# Reading a nanobody interface, substitution by substitution

The starting design is a 123-residue nanobody that sits against a DUF5753 domain-containing protein from Actinomycetes, mainly through its CDR3 loop.

Target: MEWARAARAGMRRLGDLHSITTYQRTTTFRIHEPAVLPGIVQTEAYQRRMLAWWYGFLNAPDDTEAVLAMRAQRTAVALHPSKRIAIVLGEQAVRTRRGTPEEHADQLSHLMSVARSPYVSVGIIPADAQRRAIASIGFWIFDEAAVALETPTAAIKVTRPNEIELYVELFNQLQAEAIYGHDARRLIAEVIARL

Starting binder: QVQLQESGGGLVQAGDSLRLSCAASGRTSSIVAYGWFRQAPGKEREFVAASGANTYYADSVKGRFTISRNNAKNTVYLQMNSLKPEDTAVYYCVASEFQPSESTGYPNAGDYWGQGTQVTVSS

Co-folded model of the target and the binder:
Amino acid sequence: MEWARAARAGMRRLGDLHSITTYQRTTTFRIHEPAVLPGIVQTEAYQRRMLAWWYGFLNAPDDTEAVLAMRAQRTAVALHPSKRIAIVLGEQAVRTRRGTPEEHADQLSHLMSVARSPYVSVGIIPADAQRRAIASIGFWIFDEAAVALETPTAAIKVTRPNEIELYVELFNQLQAEAIYGHDARRLIAEVIARL
Amino acid sequence: QVQLQESGGGLVQAGDSLRLSCAASGRTSSIVAYGWFRQAPGKEREFVAASGANTYYADSVKGRFTISRNNAKNTVYLQMNSLKPEDTAVYYCVASEFQPSESTGYPNAGDYWGQGTQVTVSS
């Protein structure tokens, strides 16, 4: 409910763990997103589509340019050689188009560019993979210090060590189900070819 | 907390083969990738091979070196064939909780490193 109230005041007030300060002090990011691309790999066009929907859905003041500026700053902090970034996506996160076909092709090309960074690992869990881990919601693990999750009405922060350990173990199982490298690029190329 | 112990290094002649082993102990359930780096005297540490979801080799060792794993024993191996004097180095085992990067084959900030084993190839 705090998240929902903050959203009604403007989108740049969302997400207490998604801050420049948190990203600066974090060395290792573990990111699972089953259905959307993580913000640090989103193109500006993708972000505008997401924000436009959220402003309407939450009846929030439109502060698009301020949010884009803040997200650009956070992305620059996160996508840095001093960091380790492990991303595990559901196949749906790659396939769901938020904008025009051209915008989505640009988005996927950008994702592939980020995946080439030496400090970034991007895995995709195929839709037909044999799945044992149950993870229907996205989450970000910051080092072993906190976990961030979001629902449409709440931003959830997990700081208890025993709970964080469960999220780390969940992430490890999701990594084991994902494809990487050439196989991941083939999946992305197939999506692009069908646009 | 993962500990890595390399073994199998030594002095050999050019053209010989060696097999390095690396045993992992501790909290190994989170390890998804293993690799080997090497460092020759006066040079920077360089990537040799990695085994995660995919297998990667440095260009200088492709076709001569093979990385393999025995997950039941938490052990990774480096089979080194057709050794050259240029292969002389300290070889480090590396373990990671993350998959290797596409571009480099292995993340630069490996989570755990062994103490190294010396391989010396005489002409």
């Amino acid at each position: 409910m705090e998240w929902a109230r903050a959203a009604r005041a403007g989108m740049r007030r969302l997400g207490d763990l998604h801050s420049i300060t948190t990203y600066q002090r974090t060395t290792t990011f573990r990111i699972h997103e089953p259905a959307v691309l993580p913000g640090i790999v989103q193109t500006e066009a993708y972000q505008r589509r997401m924000l436009a929907w959220w402003y309407g859905f939450l009846n929030a003041p439109d502060d698009t340019e301020a949010v884009l500026a803040m997200r650009a700053q956070r992305t620059a902090v996160a996508l840095h050689p001093s960091k380790r970034i492990a991303i595990v996506l559901g196949e749906q996160a790659v396939r769901t188009r938020r904008g025009t076909p051209e915008e989505h092709a640009d988005q996927l090309s950008h994702l592939m560019s980020v995946a080439r960074s030496p400090y970034v690992s991007v895995g995709i869990i195929p839709a037909d993979a044999q799945r044992r881990a149950i993870a229907s919601i996205g989450f970000w693990i910051f080092d072993e210090a906190a976990v961030a999750l979001e629902t449409p009405t709440a931003a959830i922060k997990v700081t208890r060590p025993n709970e964080i350990e469960l999220y780390v173990e969940l992430f490890n199982q999701l990594q084991a189900e994902a494809i990487y490298g050439h196989d991941a690029r083939r999946l992305i190329a197939e999506v692009i070819a069908r646009l | 907390q993962v500990q890595l112990q390399e073994s199998g290094g030594g002095l050999v002649q050019a053209g010989d083969s060696l097999r390095l082993s690396c045993a992992a102990s501790g909290r190994t359930s989170s390890i998804v990738a293993y690799g080997w780096f090497r460092q020759a005297p006066g040079k920077e540490r360089e990537f040799v091979a990695a085994s995660g979801a995919n297998t990667y080799y440095a260009d200088s060792v492709k076709g001569r070196f093979t990385i393999s794993r025995n997950n039941a024993k938490n052990t990774v191996y480096l089979q080194m064939n057709s050794l050259k004097p240029e292969d002389t180095a300290v070889y480090y085992c590396v373990a990671s909780e993350f998959q290797p990067s596409e571009s480099t084959g292995y993340p630069n900030a490996g989570d755990y490193w062994g103490q190294g084993t010396q391989v010396t190839v005489s002409s």

Numbering is sequential along each chain rather than by an antibody scheme. All structures and outcomes here are computed, not measured.

In CDR3, binder F98 lies against target strand residues T28, R30, R84 and A86. Binder E97, E102 and D111 form salt bridges with target R30, R185 and R84, respectively, while binder S101 and S103 hydrogen-bond to the target backbone. CDR2 meets target Y180.

Each trial alters the binder and is compared with the baseline, the best design so far.

## Trial 1: S29→F

S29, in CDR1, makes no lasting target contact. Would the binder be predicted to bind better or worse after S29→F?

Result: Far worse, apparently. No reliable pose emerges. Lost contacts cannot explain this, though a bulky ring might disturb CDR1.

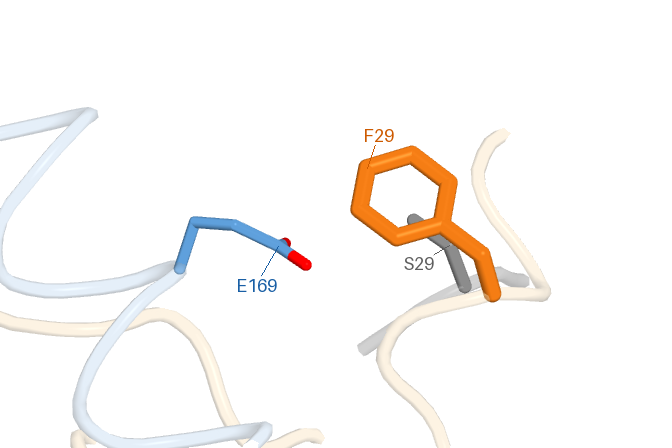
S29→F overlaid on the baseline pose near target E169, with the old side chain gray, the new one orange and target residues blue. Each close-up shows one of several predicted models, with close polar atoms joined by dashes; the discussion ignores those that don't recur across predictions.

## Trial 2: N54→F/F98→L

N54, in CDR2, hydrogen-bonds to the backbone of target Y180, and F98 rests on the target's strands. Say whether N54→F/F98→L raises predicted binding.

Result: It doesn't; it lowers it sharply. The docking becomes uncertain. Phenylalanine lacks asparagine's polar group and leucine lacks a flat ring, so either could be responsible.

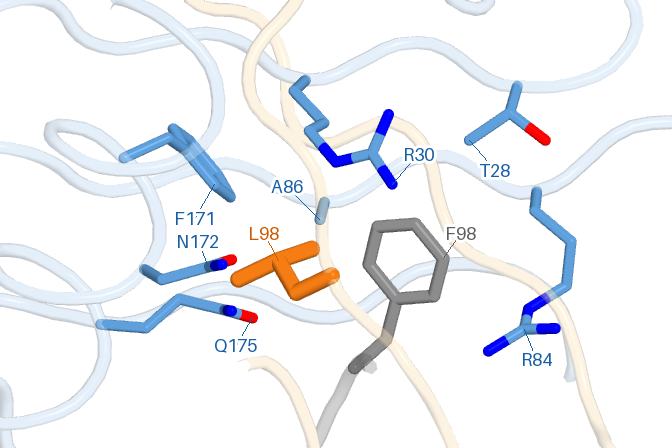
F98→L overlaid on the baseline pose, with target T28, R30, R84 and A86.

## Trial 3: F98→H/S101→G

F98 covers the strands, while S101 bonds to the backbone of target S117 and touches P118. Say we engineer in F98→H/S101→G. Gain, loss, or no real change in predicted binding?

Result: A large loss. No trustworthy arrangement is found. Histidine is smaller and more polar than phenylalanine, and glycine has no hydroxyl; both may contribute.

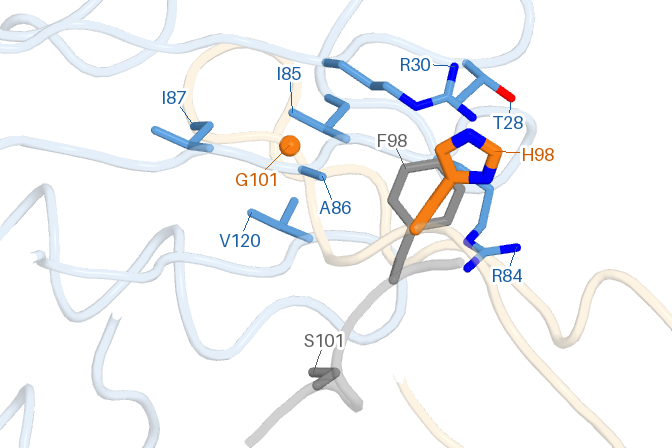
F98→H/S101→G overlaid on the baseline pose, with target R30, R84, A86 and V120.

## Trial 4: F98→Y/S103→Y

F98 contacts target T28, R30, R84 and A86, and S103 bonds to the backbone of target R116. Is predicted binding diminished in the F98→Y/S103→Y variant?

Result: Yes, greatly. The binder's placement is unreliable. An added hydroxyl at 98 or a large ring at 103 may fit poorly.

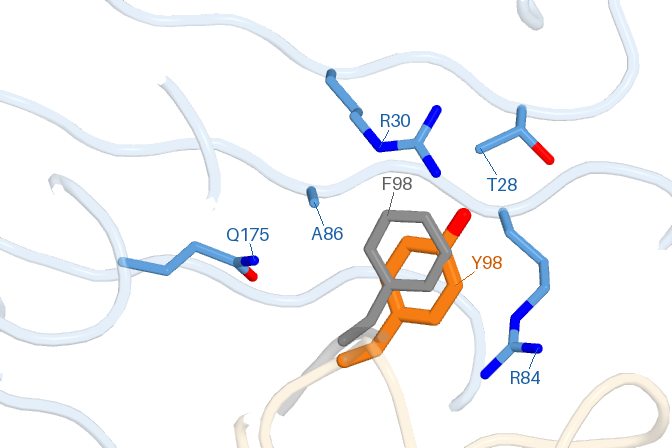
F98→Y with target T28, R30, R84, A86 and Q175.

## Trial 5: F98→W

Here the ring lying on the target's strands changes alone. Would the predictions prefer F98→W over the baseline for engaging the target?

Result: No, the baseline is predicted to bind better. The variant has no dependable pose. Tryptophan is aromatic but larger, suggesting that ring shape matters.

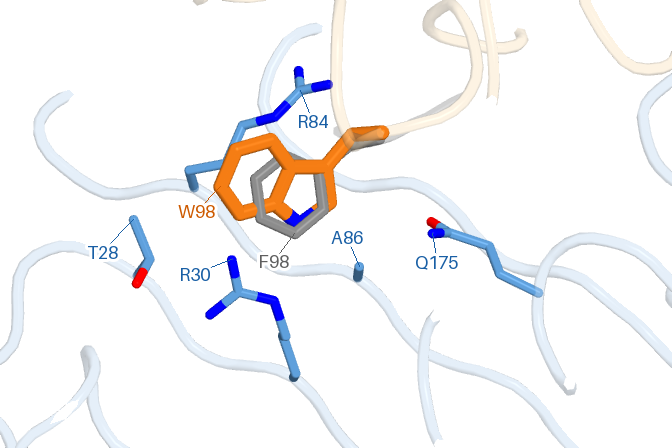
F98→W with target T28, R30, R84, A86 and Q175.

## Trial 6: T104→I

T104, in CDR3, rests against target P118. Can you say whether, after T104→I, the binder is expected to attach better than before?

Result: Yes, it is expected to attach better, and this becomes the baseline. I104 only grazes target P118. Binder Q99 gains a backbone hydrogen bond to target Q175, while binder P107 leaves target R84. The benefit may come from the loop resettling.

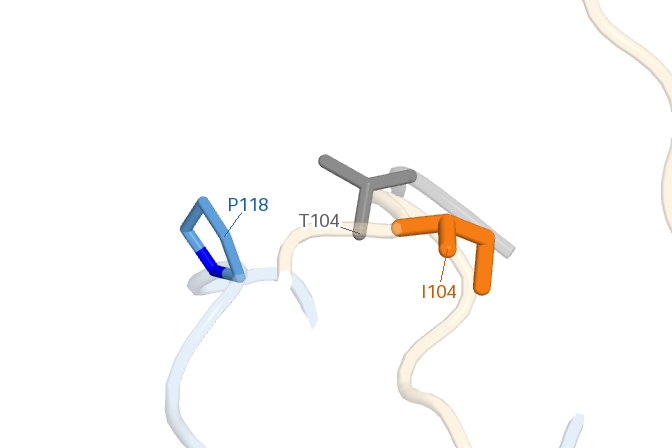
T104→I beside target P118.

## Trial 7: S101→Y/E102→V

S101 bonds to the backbone of target S117, while E102 touches target G181 and pairs with R185. Would predicted binding be better or worse after S101→Y/E102→V?

Result: Far worse. No convincing pose is found. Tyrosine may crowd the target loop, and valine cannot form a salt bridge.

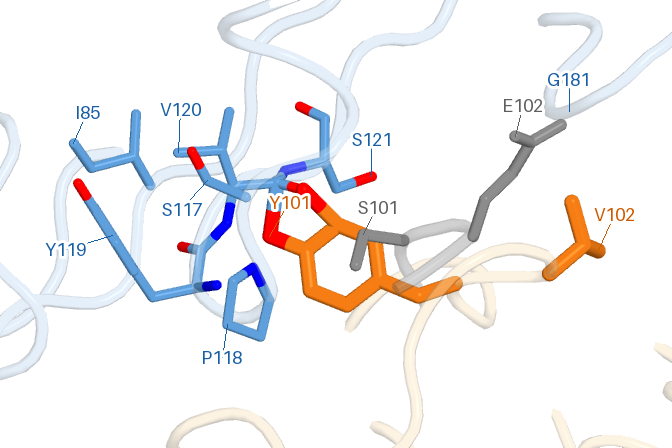
S101→Y/E102→V with target S117, P118, V120 and G181.

## Trial 8: I31→L/N108→P

Neither I31 in CDR1 nor N108 in CDR3 touches the target consistently. Say whether I31→L/N108→P raises predicted binding.

Result: It does, and both substitutions are carried forward. L31 stays out of contact, but P108 settles against target R84. The backbone of binder Q99 now bonds to target R84, and binder S101 to the backbone of target V120. Proline may stiffen CDR3 usefully, though its effect is not separated from leucine's.

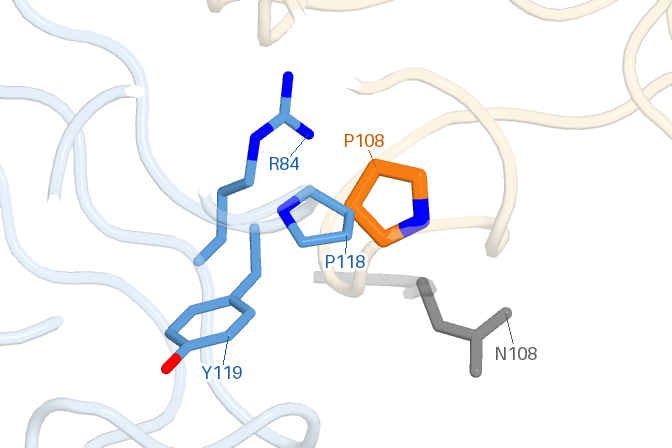
N108→P near target R84, P118 and Y119, with the old binder overlaid on the new pose.

## Trial 9: R27→K/S101→R

R27, in CDR1, has no persistent contact, while S101 bonds to the backbone of target S117 and V120. Say we introduce R27→K/S101→R. Gain, loss, or no real change in predicted binding?

Result: A large loss. The pose is uncertain. Lysine preserves the charge at 27, so a long arginine in serine's small niche is the likelier, unproven, cause.

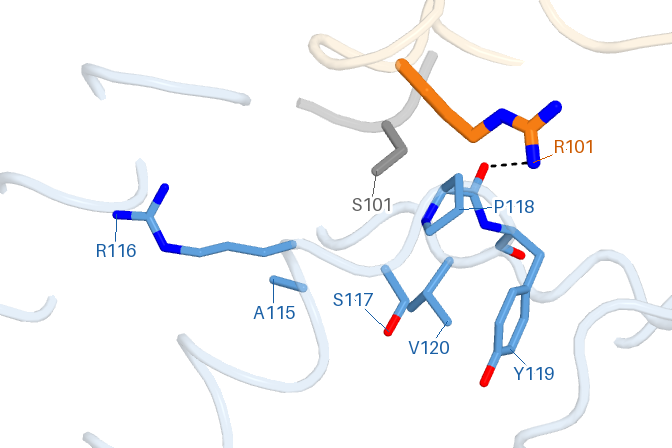
S101→R with target R116, S117, P118 and V120.

## Trial 10: A53→G/S101→G

A53, in CDR2, leans on target Y180, and S101 bonds to the target loop around P118. Is predicted binding diminished by A53→G/S101→G?

Result: Yes, severely. G53 loses target Y180, and G101 only brushes target S121. Binder Q99 trades its backbone bond from target R84 to S121, and binder E102 leaves target G181. Removing side chains plausibly costs both contact and rigidity.

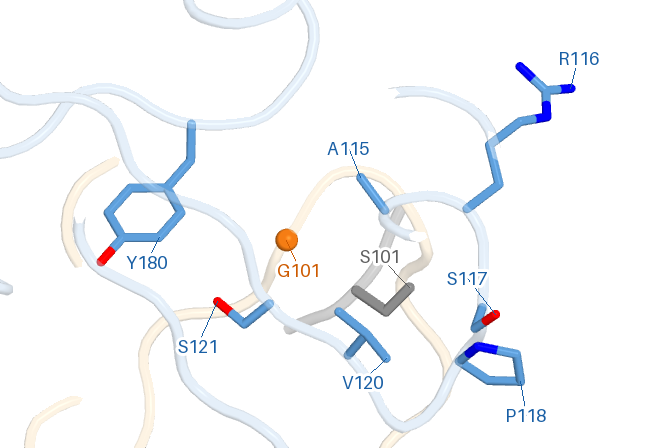
S101→G with target S117, P118, V120 and S121.

## Trial 11: Y56→I/S101→T

Y56, in CDR2, lightly touches target G181, and S101 bonds to the backbone of target S117 and V120. Would the predictions prefer Y56→I/S101→T over the baseline?

Result: No, the baseline is predicted to bind far better. I56 loses contact. T101 bonds instead to the backbone of target P118 and presses on P118, Y119 and V120, while binder S96 loses its bond to target R84. Threonine's extra methyl may displace the loop, although Y56→I could also contribute.

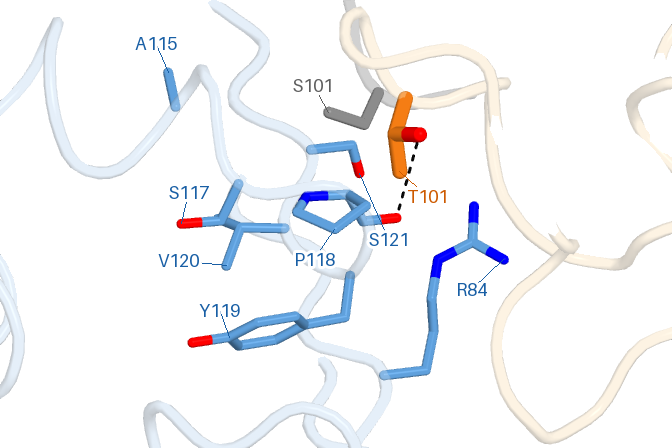
S101→T with target R84, S117, P118, Y119 and V120.

## Trial 12: F98→W/P100→L

F98 sits on the strands, and nearby P100 skims target S121. After F98→W/P100→L, is the binder expected to attach better than before?

Result: No, it is expected to attach much less well. Both new residues keep their predecessors' contacts, but binder S103 loses its bond to the backbone of target R116 and touches P118. Tryptophan, already unfavorable alone, may shift the loop.

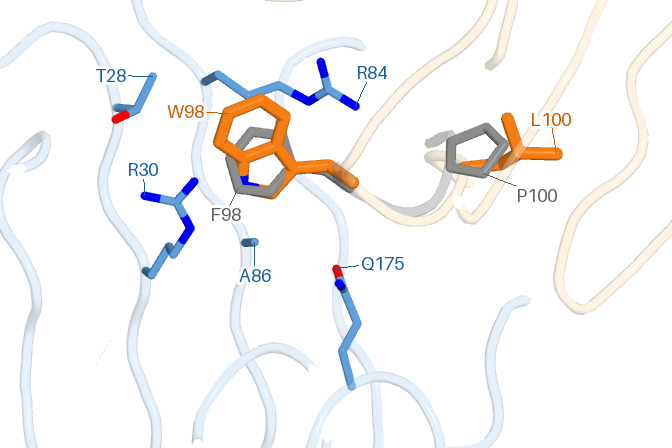
F98→W/P100→L with target T28, R30, R84 and A86.

## Trial 13: P100→F

P100, in CDR3, makes only glancing contact with target S121. Would the binder be predicted to bind better or worse after P100→F?

Result: Better, and it becomes the baseline. F100 merely grazes target R84, and binder S101 loses its bond to target V120. These contacts do not explain the gain; the ring may support the loop's shape.

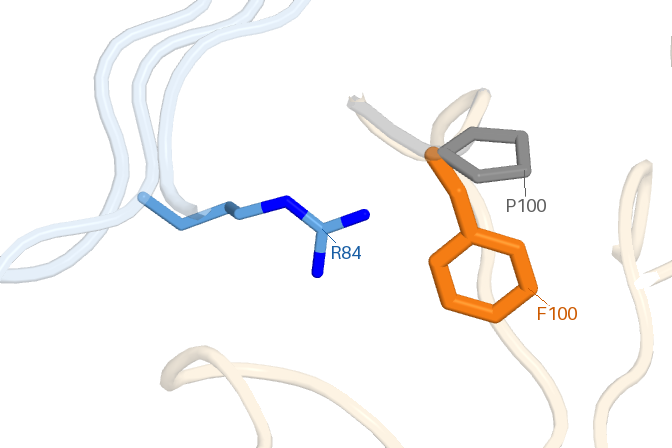
P100→F beside target R84.

## Trial 14: F98→H/E102→F

F98 lies on the strands, and E102 forms a salt bridge with target R185. Say whether F98→H/E102→F raises predicted binding.

Result: It doesn't; it lowers it greatly. The binder has no reliable placement. Losing a hydrophobic ring, a charge pair or both could explain this.

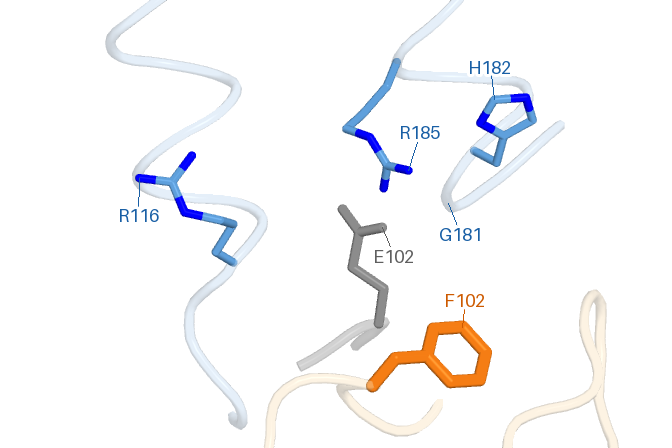
E102→F overlaid on the baseline pose, with target R116, G181, H182 and R185.

## Trial 15: S103→K

S103 touches target R116 and bonds to its backbone. Say we engineer in S103→K. Gain, loss, or no real change in predicted binding?

Result: No real change, so serine stays. K103 still lies along target R116, but lacks the hydrogen bond and brings positive charges together. Packing by its long side chain may offset those costs.

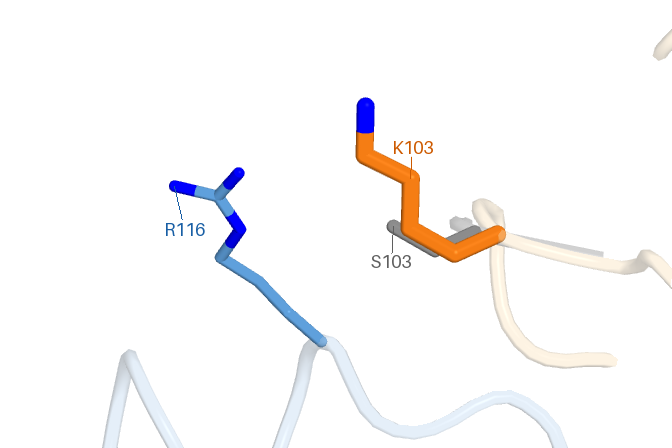
S103→K beside target R116.

## Trial 16: P108→N/D111→E

P108 rests on target R84, with which D111 forms a salt bridge. Is predicted binding diminished in the P108→N/D111→E variant?

Result: Yes, diminished. E111 keeps the bridge, but N108 only brushes target P81, and binder Q99 loses its backbone bond to target R84. This mirrors trial 8 and suggests proline helps, although the longer acid may share the blame.

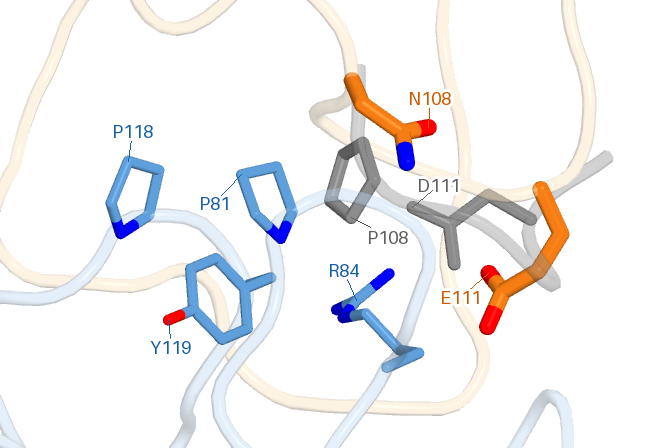
P108→N/D111→E with target P81, R84, P118 and Y119.

## Trial 17: F100→M

F100 makes light contact with target R84. Would the predictions prefer F100→M over the baseline?

Result: No, the baseline is predicted to bind better. M100 has no lasting contact. A new salt bridge between binder R27 and target E144, and new bonds to the target backbone at V120 and G181, do not compensate. A rigid ring may support this loop better than a flexible chain.

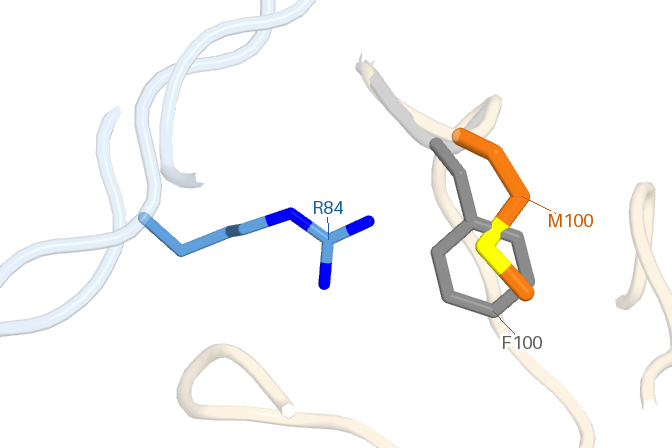
F100→M beside target R84.

## What this target wants from a binder

The best design comes from trial 13 and carries I31→L/P100→F/T104→I/N108→P. It is predicted to bind far better than the start, with a confidently modelled interface.

Final binder: QVQLQESGGGLVQAGDSLRLSCAASGRTSSLVAYGWFRQAPGKEREFVAASGANTYYADSVKGRFTISRNNAKNTVYLQMNSLKPEDTAVYYCVASEFQFSESIGYPPAGDYWGQGTQVTVSS

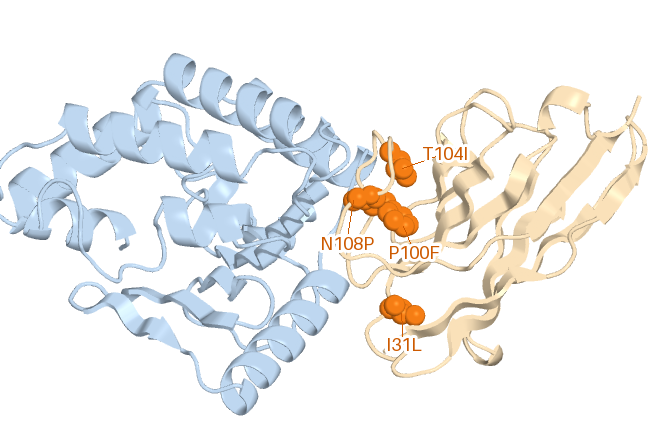
The final complex, with the target pale blue, the binder pale orange and side chains that differ from the start as orange spheres.

The predictions favor a CDR3 that lays F98 on the target's strands and matches target R30, R185 and R84 with acidic E97, E102 and D111. Target R84 is a hub, also meeting binder S96, Q99, P108 and A109. Small, polar S101 bonds to the backbone of target A115 and S117, while binder A53 and N54 hold target Y180.

Around this core, the predictions favor an aromatic ring at binder position 100, isoleucine at 104 and probably proline at 108, perhaps for shaping the loop. Position 103 accepts serine or lysine.

They argue against phenylalanine at binder position 29 and against replacing F98, S101 or E102. Every such replacement fares worse, although only F98→W among those core substitutions is tested alone.